Editing a minibinder against the acetylase RimI

The binder covers a surface of RimI made of a stretch of strand residues, an adjoining loop and parts of nearby helices. It offers exposed backbone for hydrogen bonds and a mix of nonpolar and polar side chains. The target is the ribosomal protein S18 acetylase of Gammaproteobacteria, and the binder is a helical protein of 66 residues. Every structure and binding effect here is a computer prediction, not a measurement.

Target sequence: MNRVRKARADDAPRLWQLRIDAILCGCRGHYPRALLDRWTQGTLNNEFVNQVRERFWVIEQCRRVIASGTIDLDSGKLDAIFVCPSAMGTGVGRNMMNHLQHLALDAGLTQIHLEATLNAASFYRRLGFKGDTPSLYHSPRGFNLACILMHKPIA

Starting binder: MTPEQREYIALLVAAQPYLSPEDFDEASNNEDSSESMRASVRKLIPKLRAAGQTKLAEKFEKFLEQ

The two are predicted to dock like this:
Amino acid sequence: MNRVRKARADDAPRLWQLRIDAILCGCRGHYPRALLDRWTQGTLNNEFVNQVRERFWVIEQCRRVIASGTIDLDSGKLDAIFVCPSAMGTGVGRNMMNHLQHLALDAGLTQIHLEATLNAASFYRRLGFKGDTPSLYHSPRGFNLACILMHKPIA
Amino acid sequence: MTPEQREYIALLVAAQPYLSPEDFDEASNNEDSSESMRASVRKLIPKLRAAGQTKLAEKFEKFLEQ
Repeated sequence: MNRVRKARADDAPRLWQLRIDAILCGCRGHYPRALLDRWTQGTLNNEFVNQVRERFWVIEQCRRVIASGTIDLDSGKLDAIFVCPSAMGTGVGRNMMNHLQHLALDAGLTQIHLEATLNAASFYRRLGFKGDTPSLYHSPRGFNLACILMHKPIA
Repeated sequence: MTPEQREYIALLVAAQPYLSPEDFDEASNNEDSSESMRASVRKLIPKLRAAGQTKLAEKFEKFLEQ
């Protein structure tokens, strides 16, 4: 049984690894491997722990965290939904999106939006997101990614 | 955003799988003027051809013809 809950600071090591696994598995073949290595390099730091504590939601299955997601409730921007590779394609990503959309509705938002990685655009389209505008994501970590701008009316 | 900038970004998005992170980063930071975009396109054409991406390189060449 899947359980959605707010992340805690002690989830951070698991979420750090989940992010790495999801990027390397999900983005394979859509971006150069050298880019994915740069995106996933480094070690868990206090900034990530703070973001986990302040902004992350998780899905647990059998007491194991298998997905994460974040949304900025001021702007309606989702950062990313990460699903561990073994749970990909099982509806877990939809479950997380439904939760984040509910939070946005409760906050009074009428639209949510995101920058989709090239491999994820079809997943978001199946969840009702629209848009196909190519764009560039400029990472605060000093690298850039091709992405697709997408949005979804929710009110 | 101008039509030229939109086309440039679309070309870069299509090209990213075939470029080094360094080349993609440089081009991504050159989107602010027609001159810088065109300079990046000229630099990237031979790299795309070396990667076997002939059709994409031709799209980059067409960008310069406008």

Each candidate is made from the best design so far, called the parent, and compared with it. Residues belong to the binder unless assigned to the target.

The first candidate has valine in place of Ile9, methionine in place of Pro21 and asparagine in place of Asp25. Ile9, in the first helix, rests on the target's Ser135 and Leu136. In the second helix, Pro21 meets the target's Ala34, Leu35 and Arg38, while Asp25 forms a salt bridge with that arginine and hydrogen-bonds to the target's Asn144. Predicted affinity rises, and this becomes the parent.

Val9 adds the target's Pro134, and Met21 keeps Ala34 and Leu35. Asn25 gives up the salt bridge but lies against the target's Phe143 and bonds to the backbone of its Gly142 and Asn144. Ser28 and Asn29 gain hydrogen bonds too. An amide both donates and accepts, which may suit exposed backbone, but no single edit can take the credit.

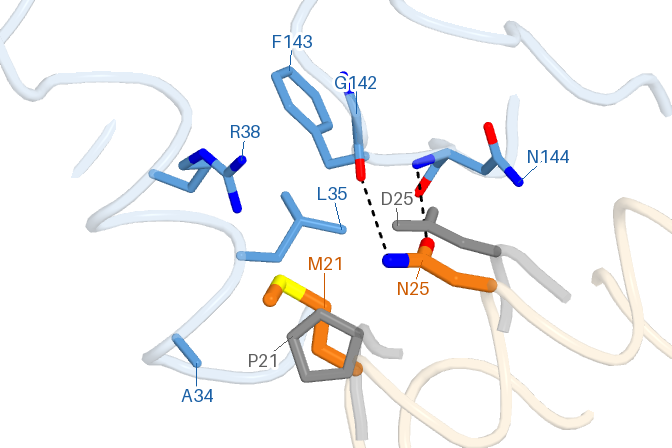
Asparagine in place of Asp25 and methionine in place of Pro21 near the target's Leu35, Arg38 and Asn144, with old side chains gray, new ones orange and target residues blue. Here and below, any dashes link polar atoms that lie close in one sampled model; some don't hold up in repeat predictions, and the text doesn't count them.

Next comes lysine in place of Glu31, a loop residue that hydrogen-bonds to the target's His138. Predicted affinity is essentially unchanged, and the parent stays. Lysine also bonds to that histidine, although Asn29 loses its own bond to it. Histidine can donate or accept, which may explain why either charge serves.

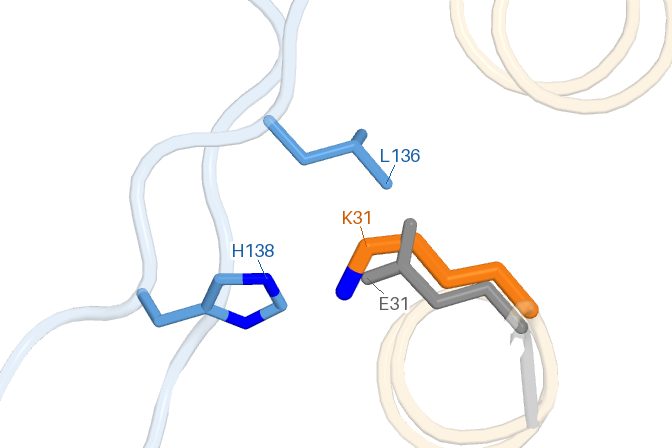
Lysine in place of Glu31, with the target's Leu136 and His138.

Asparagine in place of Ser28 alters a second-helix residue that touches the target's Leu136 and Asn144 and hydrogen-bonds to the latter. This candidate is expected to be a much weaker binder. No reliable bound arrangement emerges. Both side chains are polar, so the extra size is the likelier problem.

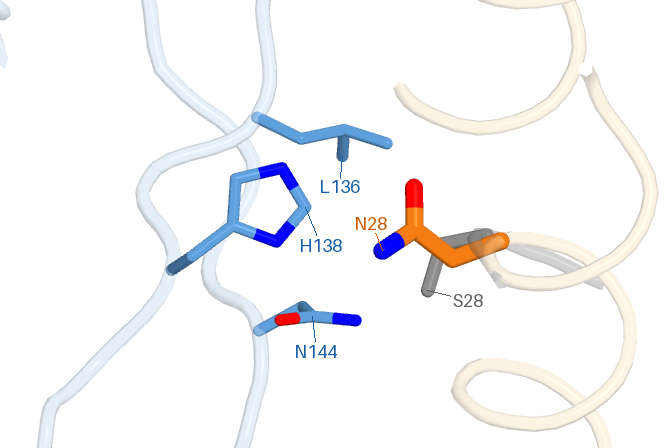
Asparagine in place of Ser28, with the target's Leu136, His138 and Asn144.

In the first helix, Pro17 only grazes the target's His30. With lysine in place of Pro17, predicted affinity rises, and the candidate becomes the parent. Lysine hydrogen-bonds to the backbone of the target's Gly29, while Met21 loses its contact with Ala34. The gain may come from a long donor reaching the target's loop, or from removing a proline that strains the helix.

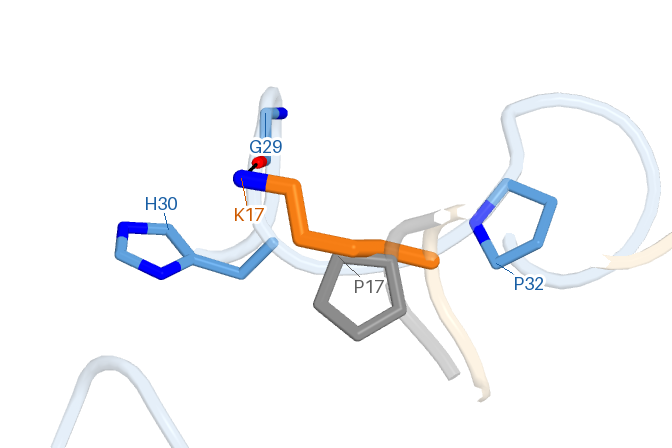
Lysine in place of Pro17, with the target's Gly29, His30 and Pro32.

Phenylalanine in place of Ala10 puts a ring where a methyl group meets the target's Pro134. Predicted affinity falls sharply. Phenylalanine still touches that proline, so the contacts alone do not explain the loss. Its bulk may keep the first helix from settling close.

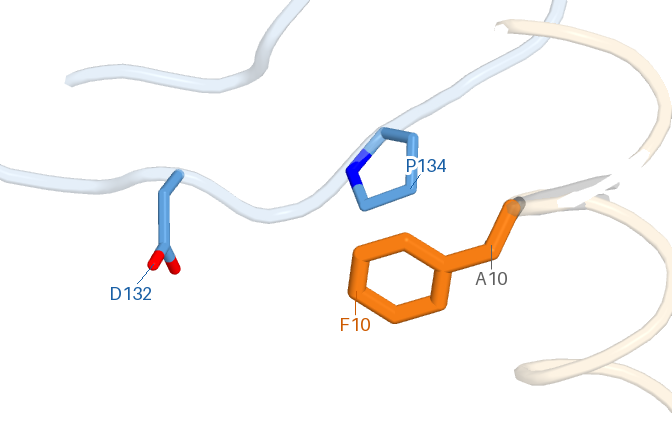
Phenylalanine in place of Ala10, with the target's Asp132 and Pro134.

Glycine in place of Leu12 removes a first-helix side chain that merely brushes the target's Leu136. A far weaker binder is expected, and its position on the target is uncertain. Leucine may support the binder's own structure, and glycine also tends to loosen helices.

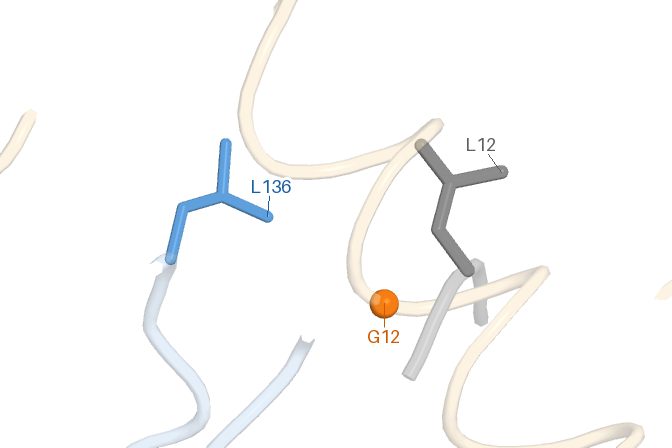
Glycine in place of Leu12, with the target's Leu136.

The next candidate combines proline in place of Lys17, valine in place of Met21 and aspartate in place of Asn25. The old residues engage, respectively, the target's Gly29 backbone, its Leu35, and its Phe143 and Asn144. Predicted affinity falls. Val21 touches the target's Ala34 and Leu35, and Asp25 still bonds to its Asn144, but the Gly29 bond and Phe143 contact vanish, and Ser28 and Asn29 lose hydrogen bonds. Undoing the favorable lysine edit probably contributes, though the effects cannot be separated.

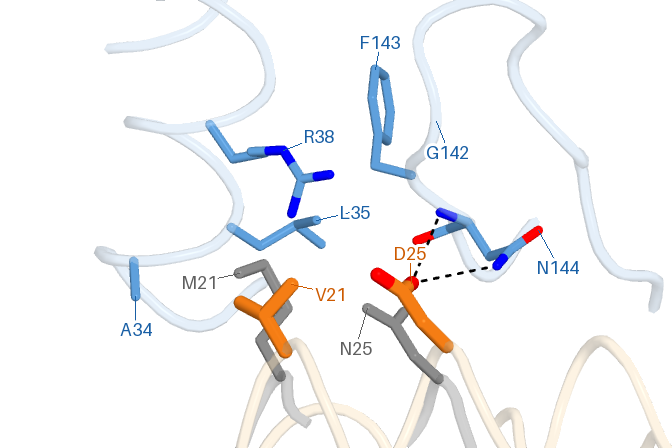
Aspartate in place of Asn25 and valine in place of Met21, with the target's Ala34, Leu35, Phe143 and Asn144.

Arginine in place of Met21 brings a charge to the side chain lying against the target's Leu35. Predicted affinity falls steeply, and the model finds no convincing complex. Proline, methionine and valine, all nonpolar, have each sat here. Arginine probably suits the leucine poorly and may be repelled by the target's Arg38.

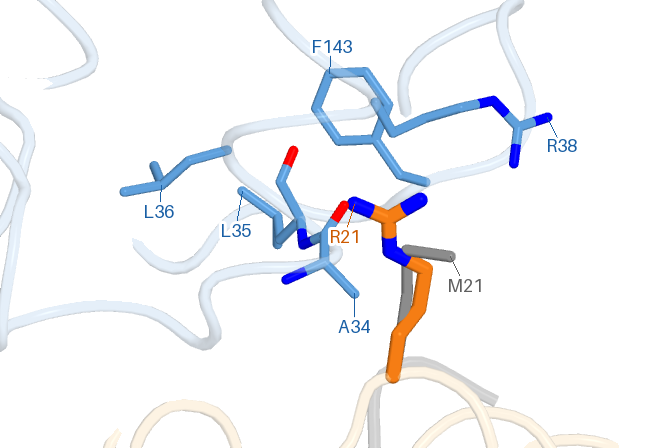
Arginine in place of Met21, laid onto the parent's pose, with the target's Leu35, Arg38 and Phe143.

Aspartate in place of Lys17 reverses the charge of the residue bonded to the target's Gly29 backbone. The candidate is expected to be a much weaker binder, with no dependable placement. Losing the bond is probably not the whole reason, since proline binds in the model without it. A negative charge near backbone carbonyls may be unfavorable in itself.

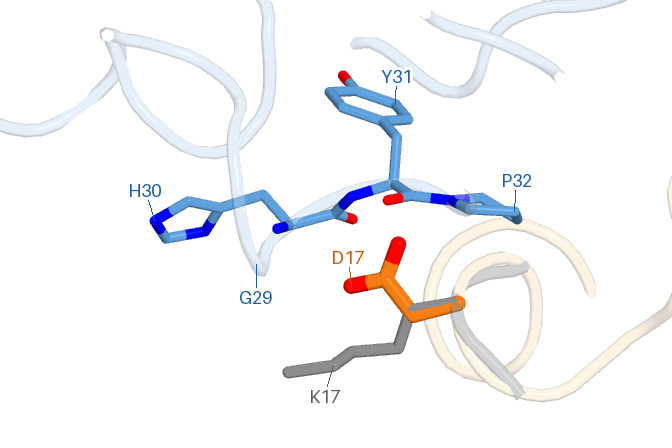
Aspartate in place of Lys17, laid onto the parent's pose, with the target's Gly29, His30, Tyr31 and Pro32.

Glutamine in place of Asn29 lengthens a second-helix amide that hydrogen-bonds to the target's His138 and Asn144. Predicted affinity holds about level, so the parent is kept. Glutamine makes no lasting contact, Ser28 loses its hydrogen bond, and Asn25 rearranges its bonding to the target's Asn144. Individual bonds in this patch seem to be dispensable.

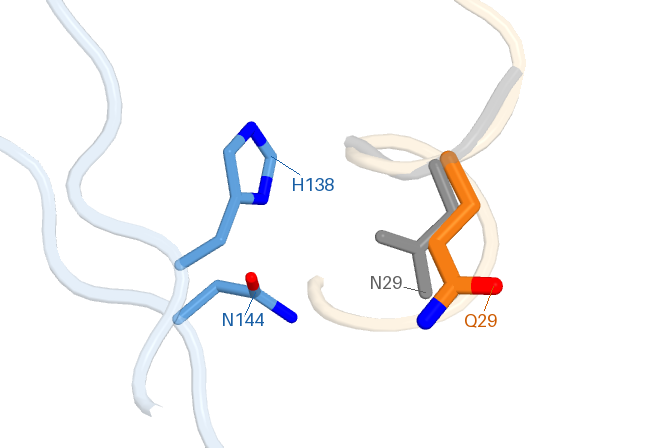
Glutamine in place of Asn29, with the target's His138 and Asn144.

Threonine in place of Gln16 shortens a first-helix residue that touches the target's Tyr31 and Ala146 and bonds to the backbone of its Asn144 and Ala146. This is expected to be a stronger binder, and it becomes the parent. Threonine loses those bonds but keeps both packing partners and adds the target's Leu118. Met21 regains the target's Ala34, while Asn29 lets go of His138. A compact side chain with a methyl group apparently fits this largely nonpolar spot better than a long amide.

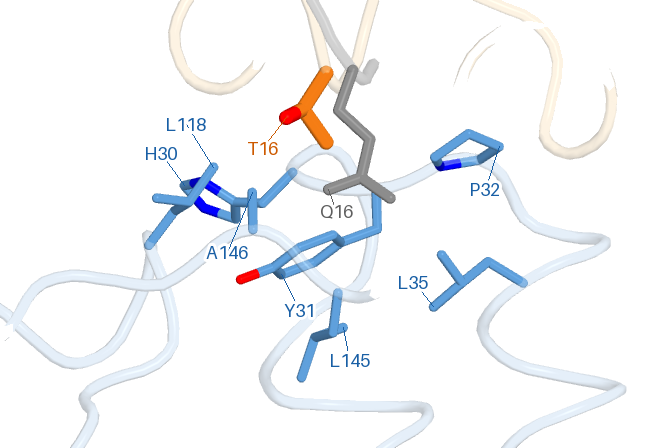
Threonine in place of Gln16, with the target's Tyr31, Leu118, Leu145 and Ala146.

Glycine in place of Val9, tryptophan in place of Thr16 and methionine in place of Ser28 come together. Val9 spans the target's Pro134 to Leu136, Thr16 meets its Tyr31, Leu118 and Ala146, and Ser28 its Leu136 and Asn144. Predicted affinity falls a long way, and no trustworthy complex forms. Lost packing at position 9 or crowding at either other site could be responsible.

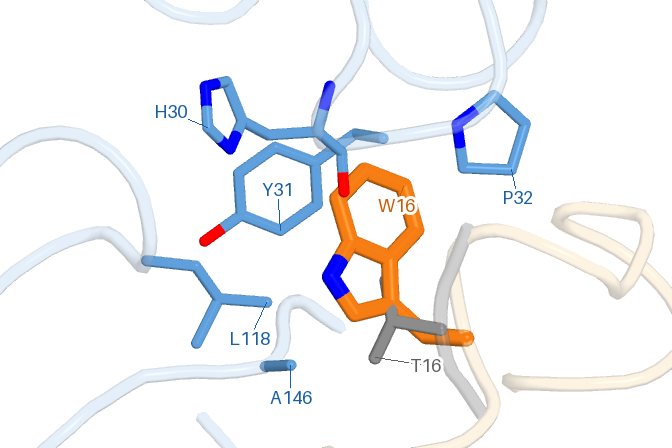
Tryptophan in place of Thr16, laid onto the parent's pose, with the target's Tyr31, Leu118 and Ala146.

Alanine in place of Leu12 revisits the light contact with the target's Leu136. A much weaker binder is expected, again without a settled placement. Alanine favors helices, so glycine's flexibility cannot be the whole story. Leucine's bulk seems to matter, perhaps in bracing the binder.

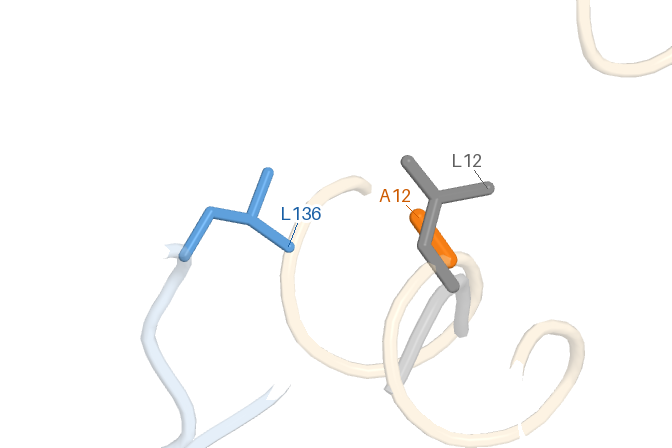
Alanine in place of Leu12, laid onto the parent's pose, with the target's Leu136.

Another candidate carries isoleucine in place of Ala10, methionine in place of Thr16 and leucine in place of Ser28. The old residues face, respectively, the target's Pro134, the spot around its Tyr31, and its Leu136 and Asn144. Predicted affinity falls heavily, leaving no credible bound structure. All the edits add bulk, so crowding is plausible, but its source is unresolved.

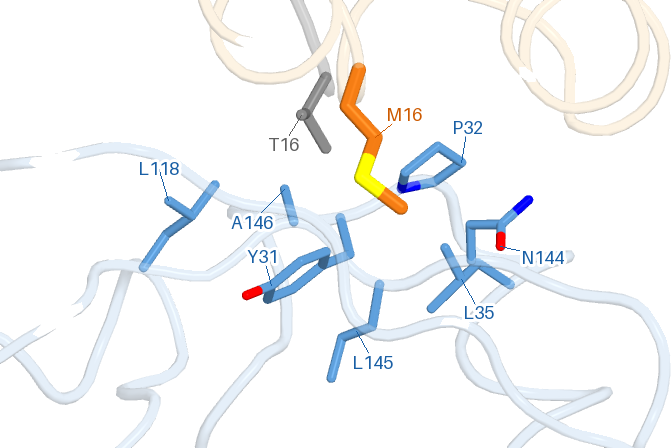
Methionine in place of Thr16, with the target's Tyr31, Leu118, Leu145 and Ala146.

Leucine in place of Ser28 now appears alone, replacing the hydroxyl bonded to the target's Asn144. Predicted affinity again falls sharply, and the binder cannot be placed reliably. This edit alone could account for the previous result. Polar asparagine and nonpolar leucine both fare badly, which points to limited room.

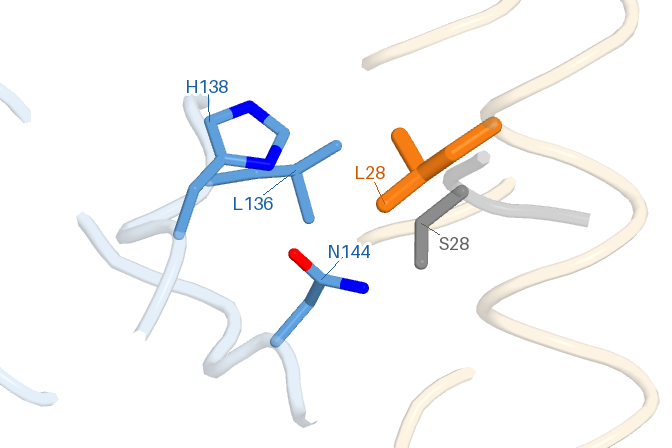
Leucine in place of Ser28, with the target's Leu136, His138 and Asn144.

Isoleucine in place of Leu19 reshapes a loop residue that skims the target's Pro32. Predicted affinity hardly moves, and the parent stays. The faint contact persists, though Thr16 loses the target's Leu118. A similar side chain at the rim probably disturbs little.

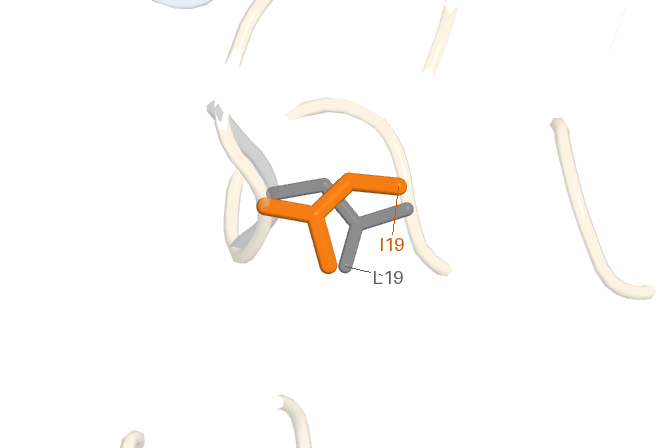
Isoleucine in place of Leu19, with no target residue close enough to be drawn.

With isoleucine in place of Leu12, the residue brushing the target's Leu136, predicted affinity is about the same and the parent is retained. The contact stays light, and Phe24 gains the target's Leu35. Set beside glycine and alanine, this suggests that position 12 needs nonpolar volume more than an exact shape.

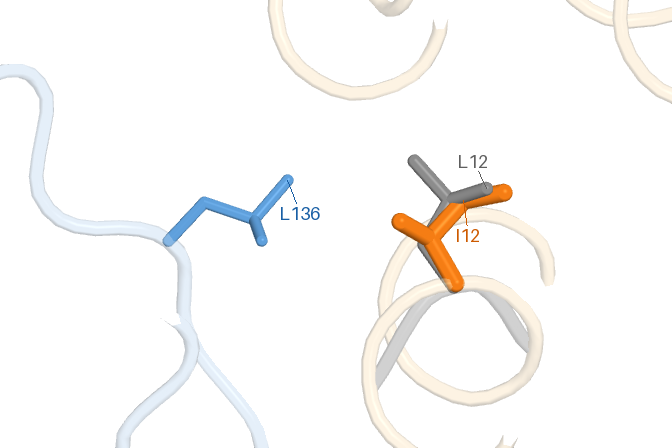
Isoleucine in place of Leu12, with the target's Leu136.

Phenylalanine in place of Ala10, alanine in place of Val13 and asparagine in place of Ser28 are combined next. Ala10 and Val13 share the target's Pro134, Val13 also reaches its Ala146, and Ser28 bonds to its Asn144. The expected result is a far weaker binder with no clear docking position. The edits at 10 and 28 were each damaging alone, so little can be concluded about Val13.

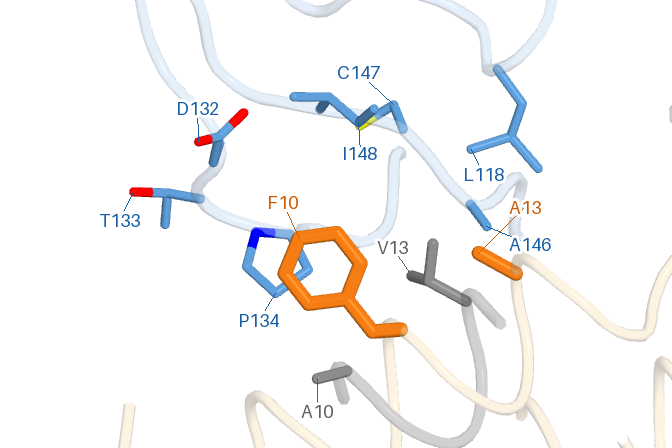
Alanine in place of Val13 and phenylalanine in place of Ala10, with the target's Pro134, Ala146 and Ile148.

Alanine in place of Val9 accompanies glutamine in place of Lys17 and glutamine in place of Ser20. Val9 covers the target's Pro134 to Leu136, Lys17 now only grazes its Gly29 to Tyr31, and Ser20, in a loop, has no persistent partner. Predicted affinity falls greatly, and no reliable complex emerges. Trimming Val9 removes the most direct packing, but none of these edits is tested alone.

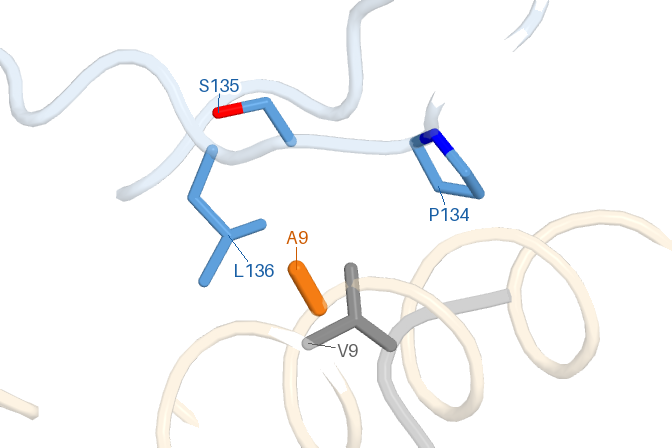
Alanine in place of Val9, with the target's Pro134, Ser135 and Leu136.

The best design overall carries Val9, Thr16, Lys17, Met21 and Asn25. It is expected to be a much stronger binder than the start, and its interface is modelled with confidence.

Final binder: MTPEQREYVALLVAATKYLSMEDFNEASNNEDSSESMRASVRKLIPKLRAAGQTKLAEKFEKFLEQ

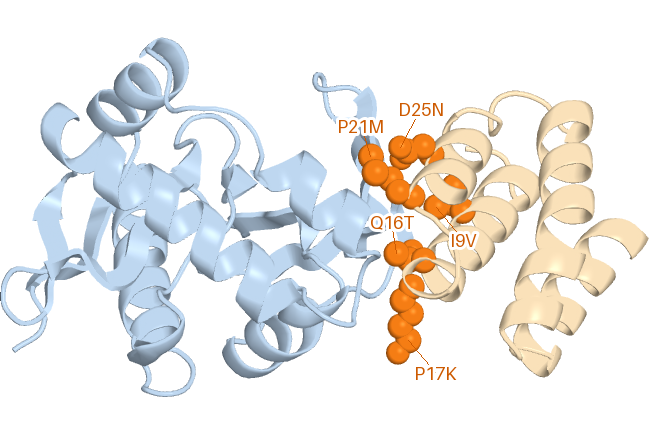
The whole final complex, with the target pale blue, the binder pale orange and the side chains that differ from the start as orange spheres.

For this target, the predictions favor compact side chains on the first helix: Val9, Ala10 and Val13 around the target's Pro134, and Thr16 among its Tyr31, Leu118 and Ala146. Position 12 does best with leucine or isoleucine despite little direct contact, and position 17 with lysine. On the second helix, they favor nonpolar Met21 against the target's Leu35, with Asn25 and a small Ser28 bonding to its Asn144. Phe24 lies across the target's Leu136 and Asn144 to Ala146, though it is never edited. Positions 19, 29 and 31 tolerate the edits tried. The predictions argue against added bulk at 10 or 28, a small residue at 12, aspartate at 17 and arginine at 21.